# Fitting a nanobody to a patch of rings and charges

How do you bind a surface that is both greasy and charged? Our site lies on an integrase SAM-like N-terminal domain-containing protein from an unclassified Mycoplasma, where tyrosines and phenylalanines sit among acidic and basic side chains. Covering the rings is generally favorable, but any polar group buried along with them needs a partner to replace water.

Here is the target: MLYSKYLDYWMREYFEINYKYSTAKRYKESFGNIKRELGNYKLSAITSFCLNQALLRLYQTSTTKEALRNYQKVIKSSLRDATYYFGFIKYNPAADLQIPRALLFELKKTM

And here is our starting nanobody: QVQLQESGGGLVQAGGSLRLSCAASGTTLSNYMSGWYRQAPGKERELVASISIRGYTYYADSVKGRFTISRDNAKNTVYLQMNSLKPEDTAVYYCAVTSRPGGPIVEYKRYWGQGTQVTVSS

Predicted complex (target, then binder):
Amino acid sequence: MLYSKYLDYWMREYFEINYKYSTAKRYKESFGNIKRELGNYKLSAITSFCLNQALLRLYQTSTTKEALRNYQKVIKSSLRDATYYFGFIKYNPAADLQIPRALLFELKKTM
Amino acid sequence: QVQLQESGGGLVQAGGSLRLSCAASGTTLSNYMSGWYRQAPGKERELVASISIRGYTYYADSVKGRFTISRDNAKNTVYLQMNSLKPEDTAVYYCAVTSRPGGPIVEYKRYWGQGTQVTVSS
């Protein structure tokens, strides 16, 4: 299963049931950029190295701390659920995914 | 407290069909994602099909188009209809229900049945 297809499934299952519309809308706005960087990976082929590289590429196109934090939250939450809820993958490649603090200091707060 | 009982396994010729049932007690299936897993000898347990709380279905590529998961909330039972069976479908099939963190739930929780043997002869 491609990660892009999984994200569509995860959004349908996770947010249409469990979250306020405003939270779901914010995550959907992040999906396009995440799919650009990671969407063509098979879910089982994603590694922590791939995720760290994808966050760096997303940082290069981000204008705010909040945008970068939203990318990290979506990636981390979706892969945690893929591992422990859905069982689509055996190990969570995002378990230790963090944004380096230096990158957060370089970005401005949401305007 | 949560108990799952599978039934409907057995021996079948290649190309044949079986219907597995999983009856739940101690809980209401509509509160869980339900799934069927299988484990062949010498292999790891794998997800075969799942049905979400909202009724969205997932199928592994190896069974897509041949297997159908369904749930009857009134009977508190989940089913796996297996058509066009192949020898590689031979495994112990396990029913599972899963919850995720949210609200009062603080951790992922999965409950398993005892398993039912499916054997497909060539």

Every structure and every verdict on binding comes from predicting the interface, not from measurement. Numbering runs sequentially along each chain, not by an antibody scheme. Substitutions are always in the binder, and each mutant is compared with its parent, the best design so far.

## M33H and Y56S

We begin with M33H and Y56S, and computed binding goes up sharply. In CDR1, histidine lies against target Y85 and F86, just as methionine does. In CDR2, a tyrosine resting on target R12 and E13 gives way to a serine that hydrogen-bonds to E13. A small donor may suit that carboxylate, though we cannot divide the credit. This mutant becomes the parent.

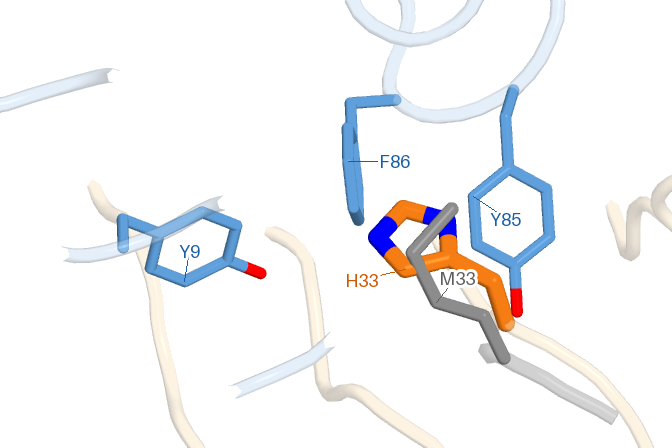
M33H, with the old side chain gray, the new one orange, and target Y9, Y85 and F86 blue. In every panel, a dashed line is a polar contact in that particular model; some don't hold up in repeat predictions, and the text doesn't count them.

## Y58K, R100K and Y108S

The predicted effect of Y58K, R100K and Y108S is strongly negative. In the parent, Y58 of CDR2 covers target M1 and F88. In CDR3, R100 forms a salt bridge with target D81, while Y108 hydrogen-bonds to target R80 and D81 and leans on Y84 and Y85. The mutant cannot be placed reliably, so lost aromatic packing is only a plausible cause.

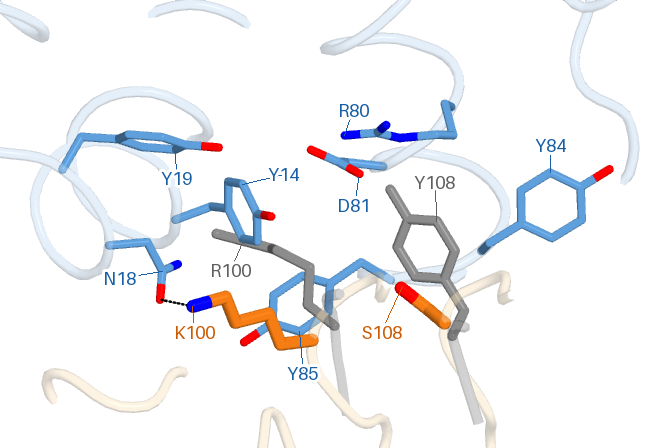
R100K and Y108S near target Y14, R80, D81, Y84 and Y85.

## P101N, V106P and E107R

With P101N, V106P and E107R, all in CDR3, the nanobody is more likely to bind, by the model. None of the old residues touches the target consistently, and of the new ones only P106 does, against target R80. Binder R100 also moves from target D81 and Y85 toward N18 and Y19, so the benefit may come from a reshaped loop. We carry all three forward.

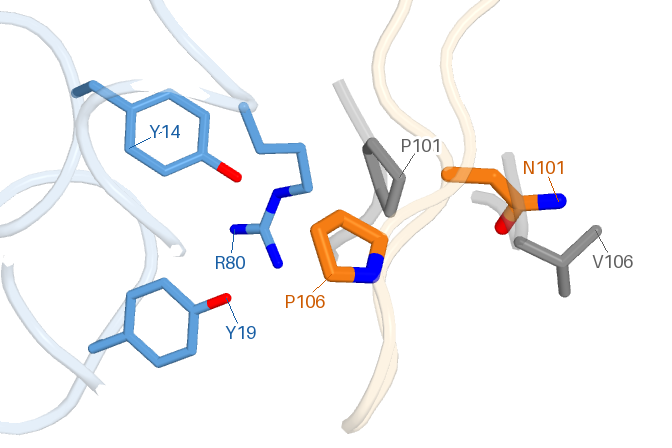
V106P and P101N near target Y14, Y19 and R80, with the old binder laid onto the new pose.

## S50T, T98F and R100M

Together, S50T, T98F and R100M are predicted to be very harmful. The parent's S50, in CDR2, grazes target F88, and its T98, in CDR3, rests on target Y85. Its R100 hydrogen-bonds to target Y14 and Y19. Methionine cannot donate those bonds and phenylalanine may crowd the site, but we have no trustworthy mutant complex to check.

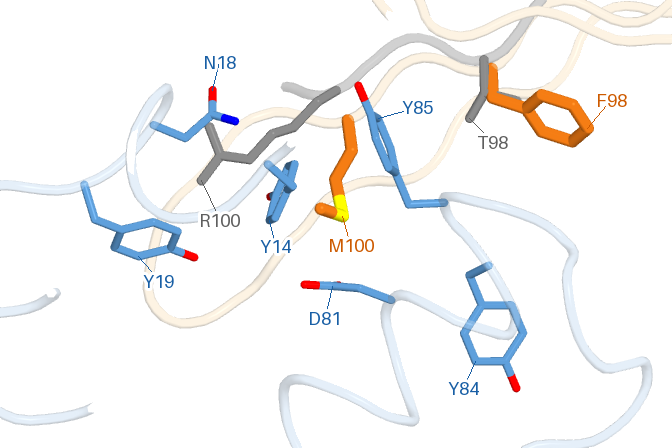
R100M and T98F beside target Y14, N18, Y19 and Y85.

## H33I and T98M

Computed binding goes down with H33I and T98M. Position 33 still meets target Y85 and F86, and position 98 still meets Y85, so the local contacts explain little. Further off, binder R100 swings back to target D81, and binder Y108 loses a hydrogen bond to target Y14. The cost may be indirect.

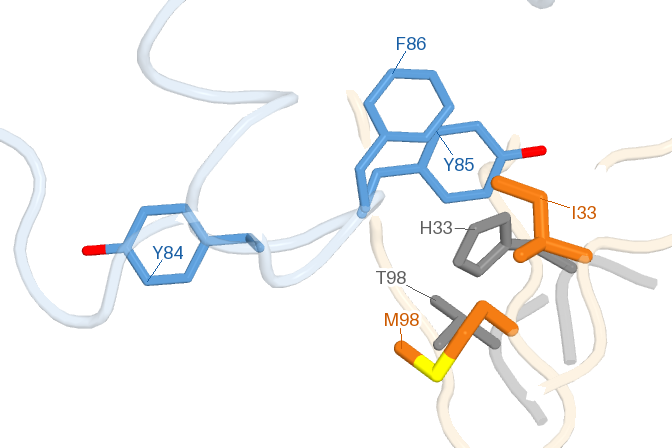
H33I and T98M with target Y84, Y85 and F86.

## S56K and Y108M

S56K and Y108M make binding far less likely, by the model. Lysine stays against target Y9 and E13 but lacks serine's hydrogen bond to E13, and no salt bridge replaces it. Methionine keeps the tyrosine's packing on target Y84 and Y85, without its bonds to Y14 and D81. Either polar loss could matter.

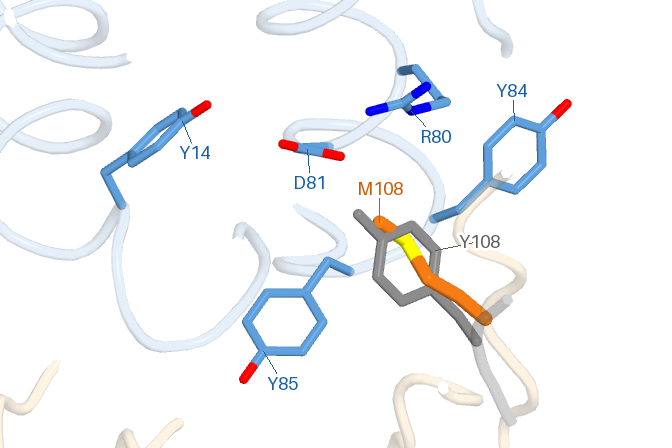
Y108M among target Y14, R80, D81, Y84 and Y85.

## H33R, S50Y and Y58E

For H33R, S50Y and Y58E, computed binding falls steeply. The parent's three residues face the target's Y85, F86 and F88, with binder Y58 also reaching target M1. Two charges and a bulky ring probably fit this nonpolar patch poorly, although no dependable arrangement emerges for the mutant.

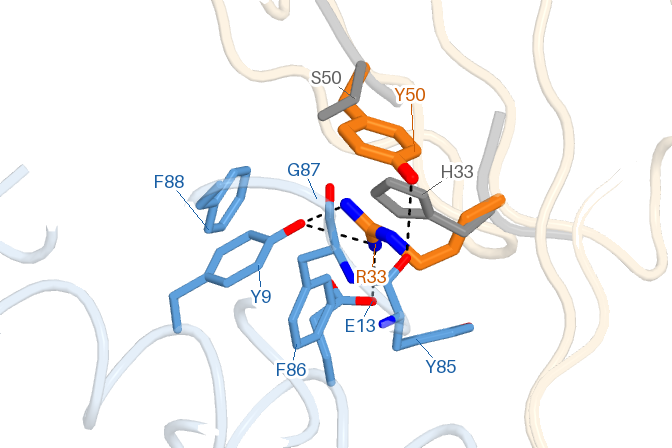
H33R and S50Y near target Y9, Y85, F86 and F88.

## S56V and P106N

Now take S56V and P106N, whose predicted effect is strongly negative. Valine sits on target Y9 and E13 as serine does, but has no hydroxyl for E13. Asparagine retains proline's contact with target R80, yet may leave the loop more flexible. We cannot separate these explanations.

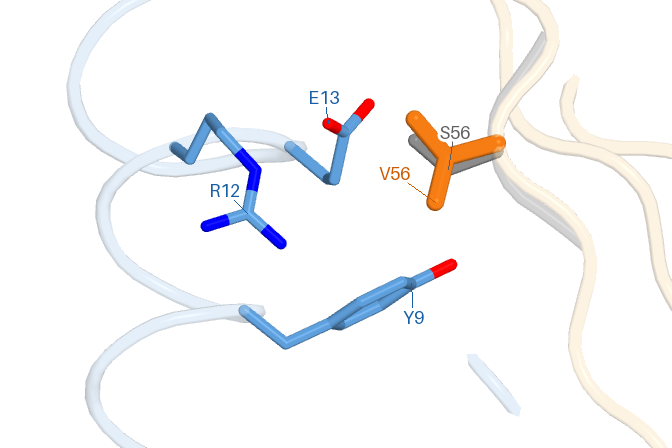
S56V beside target Y9, R12 and E13.

## R54P, R100N and R110K

Replacing three arginines, through R54P, R100N and R110K, is predicted to be very harmful. In CDR2, proline preserves the contact with target I17. Asparagine keeps the hydrogen bond to target Y14 but loses the one to Y19. In CDR3, R110 bonds to the backbone of target Y84 and Y85, which lysine merely brushes. The missing hydrogen bonds are reasonable suspects.

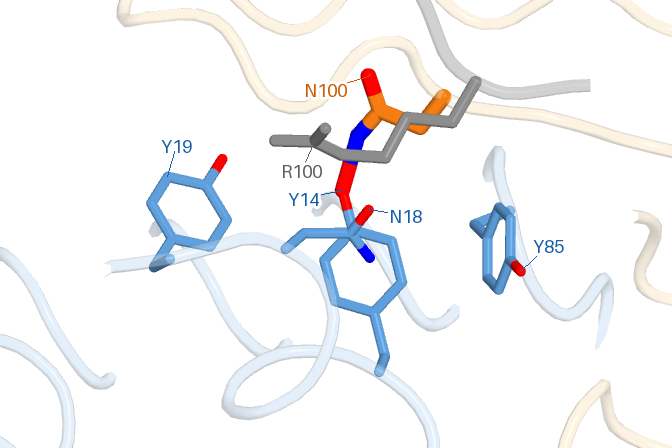
R100N with target Y14, N18, Y19 and Y85.

## R100G

With R100G alone, computed binding goes down. Glycine gives up the hydrogen bonds to target Y14 and Y19 and only skims N18 and Y85. The backbone of binder N101 picks up target Y14, while binder Y108 trades its bond to Y14 for one to target R80. These adjustments apparently fall short of replacing the arginine.

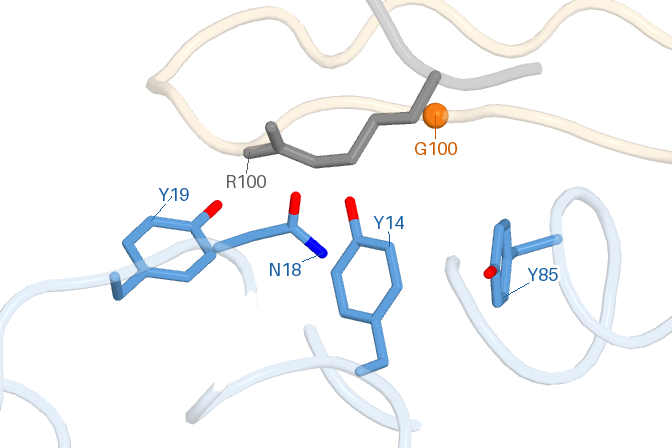
R100G near target Y14, N18, Y19 and Y85.

## R100L and Y108Q

The mutant carrying R100L and Y108Q is much less likely to bind, by the model. Leucine lies against target Y14, N18 and Y85 without arginine's hydrogen bonds. Glutamine holds none of the tyrosine's contacts steadily, and binder P106 leaves target R80. This stretch of CDR3 seems to loosen.

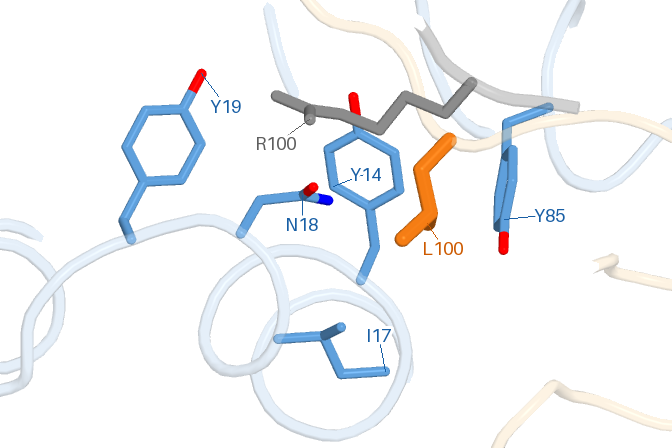
R100L among target Y14, I17, N18, Y19 and Y85.

## R110K

On its own, R110K is predicted to be harmful. The charge is unchanged, but the hydrogen bonds to the backbone of target Y84 and Y85 disappear. Binder R100 also shifts toward target D81, close to the like charge of R80. We can infer that position 110 depends on the reach and shape of arginine's guanidinium group.

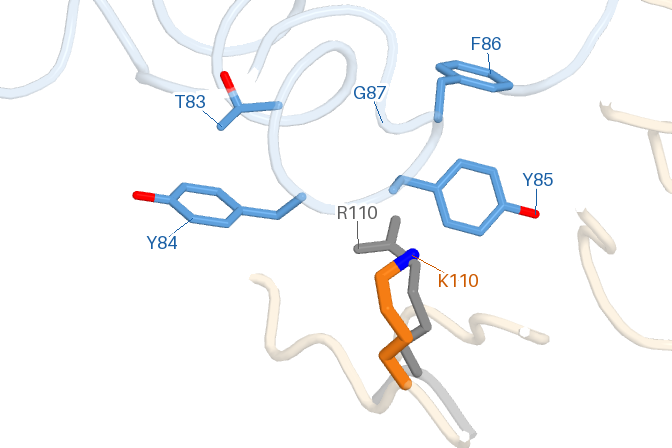
R110K alongside target residues T83 to G87.

## I53M, R100L and Y108F

Combine I53M, R100L and Y108F, and computed binding drops a long way. Position 53, in CDR2, makes only glancing contact before and after. Leucine again forfeits the bonds to target Y14 and Y19. Phenylalanine keeps a ring on target Y84 and Y85 but has no hydroxyl for Y14 and D81. Packing alone appears insufficient here.

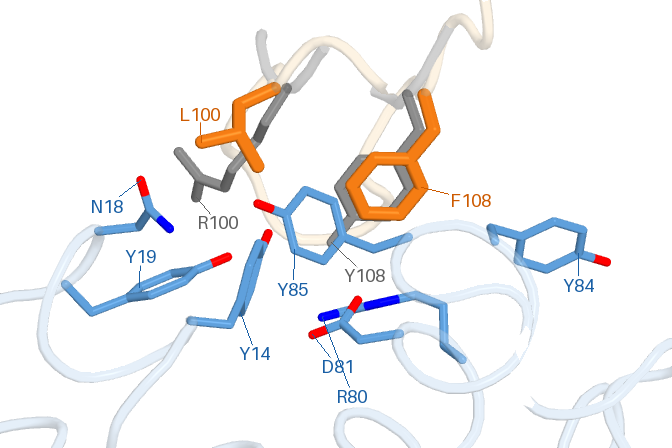
Y108F and R100L with target Y14, Y19, D81, Y84 and Y85.

## H33W and Y58L

H33W with Y58L has a negative predicted effect. Tryptophan keeps target Y85 and F86, reaches F88 and hydrogen-bonds to Y9. Leucine stays on target F88 while exchanging M1 for Y9. New bonds to the target backbone appear too, but binder S56 loses its bond to target E13, which may offset these gains.

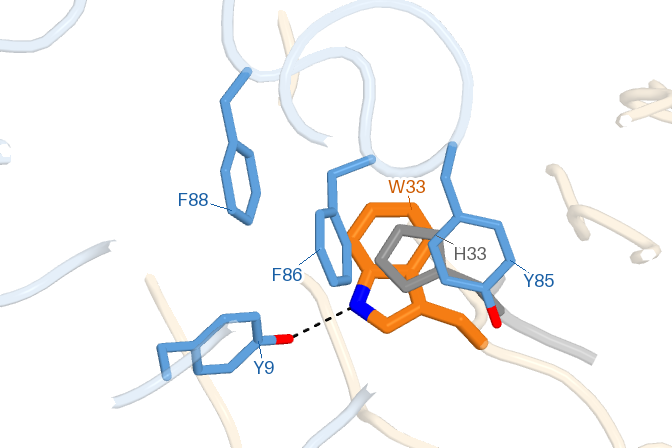
H33W among target Y9, Y85, F86 and F88.

## S52A

S52A is predicted to be helpful. This CDR2 serine hydrogen-bonds to target E13, whereas alanine simply nestles against Y9 and E13. But look at its neighbors: the backbone of binder I53 now bonds to target E13, its side chain meets target I17, and the backbone of binder R54 bonds to target R12. Removing the hydroxyl seems to let the loop settle against the helix. We have a new parent.

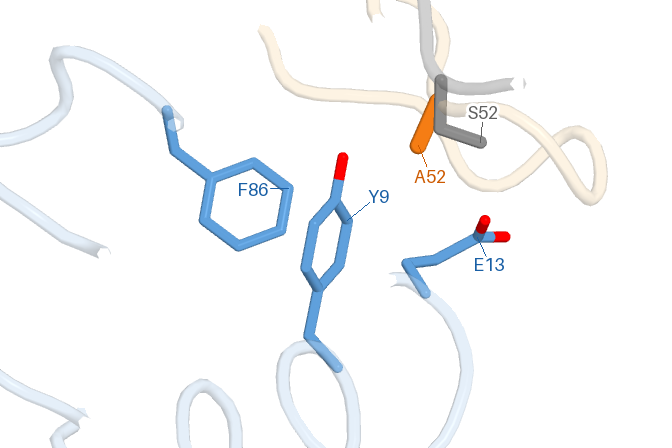
S52A beside target Y9, E13 and F86.

## I53K and Y108L

By the model, I53K and Y108L leave the nanobody far less likely to bind. Lysine preserves isoleucine's contacts with target E13 and I17. Leucine still touches target Y84 and Y85 but loses the bonds to Y14 and D81, and binder R100 abandons target Y19 for D81. That points toward position 108, without isolating it.

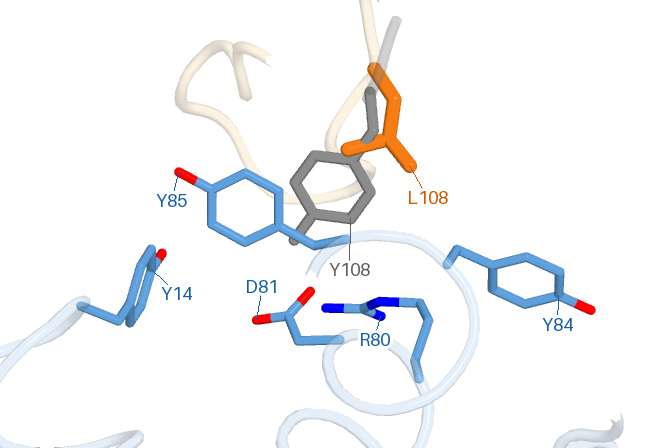
Y108L near target Y14, R80, D81, Y84 and Y85.

## H33V

H33V is predicted to be harmless, with computed binding about level. Valine covers target Y85 and F86 as histidine does, and binder S56 loses a backbone bond to target Y9 at no evident cost. The imidazole therefore seems dispensable, but without a gain the parent keeps H33.

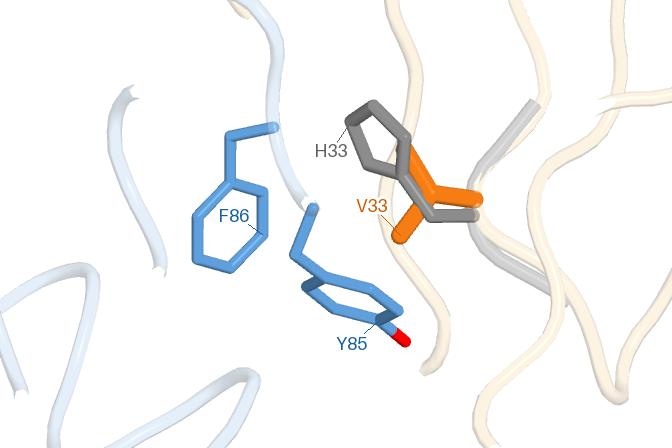
H33V against target Y85 and F86.

## R54D and T98I

R54D and T98I send computed binding sharply down. The parent's R54 lies along target R12, E13 and I17 and forms a salt bridge with E16. Aspartate pairs with target R12 but sits close to the acidic E13 and E16, and binder G55 and S56 each lose a backbone bond. Repulsion is a likely cause, though isoleucine, on target Y85 like the threonine it replaces, may contribute.

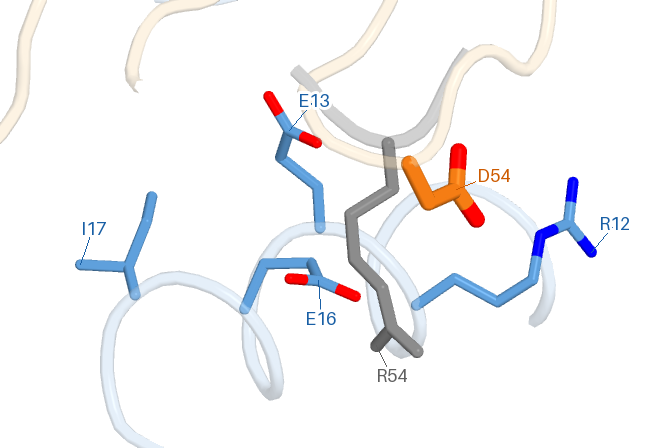
R54D with target R12, E13, E16 and I17.

## The design with M33H, S52A, Y56S, P101N, V106P and E107R

The best design carries these six substitutions and is far more likely to bind than the start, by the model.

Its sequence is: QVQLQESGGGLVQAGGSLRLSCAASGTTLSNYHSGWYRQAPGKERELVASIAIRGSTYYADSVKGRFTISRDNAKNTVYLQMNSLKPEDTAVYYCAVTSRNGGPIPRYKRYWGQGTQVTVSS

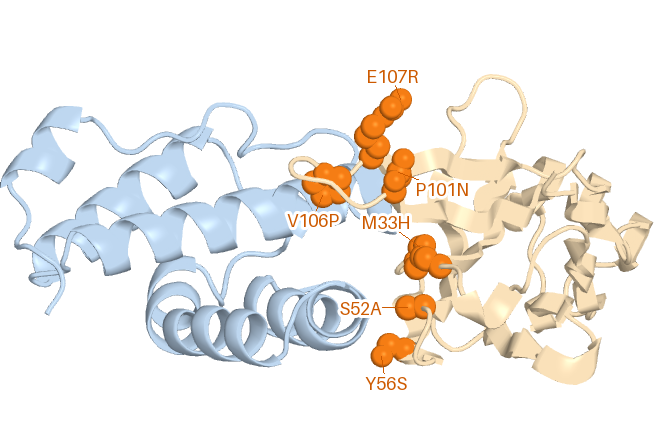
The whole final complex, with the target pale blue, the binder pale orange, and side chains that differ from the start as orange spheres.

So what does this target want? Around its E13, the predictions favor a close-fitting CDR2 that offers backbone hydrogen bonds, with alanine at 52, serine at 56, and arginine at 54 reaching target E16. Over target Y85, F86 and F88, they favor uncharged packing: histidine or valine at 33, tyrosine at 58 and threonine at 98. Framework L47 meets target F88 and framework E44 pairs with target K90, though neither is tested.

In CDR3, the predictions favor side chains that supply hydrogen bonds: R100 for target Y14 and Y19, R110 for the target backbone at Y84 and Y85, and Y108, which packs among the target's tyrosines while bonding to Y14 and D81. Single substitutions support the choices at 33, 52, 100 and 110, while the rest are inferred from combinations.

The predictions argue against an acid at 54, extra bulk at 50 or 98, new charges over the aromatic patch, and replacements at 56, 100 or 108 that keep the packing but drop the hydrogen bonds.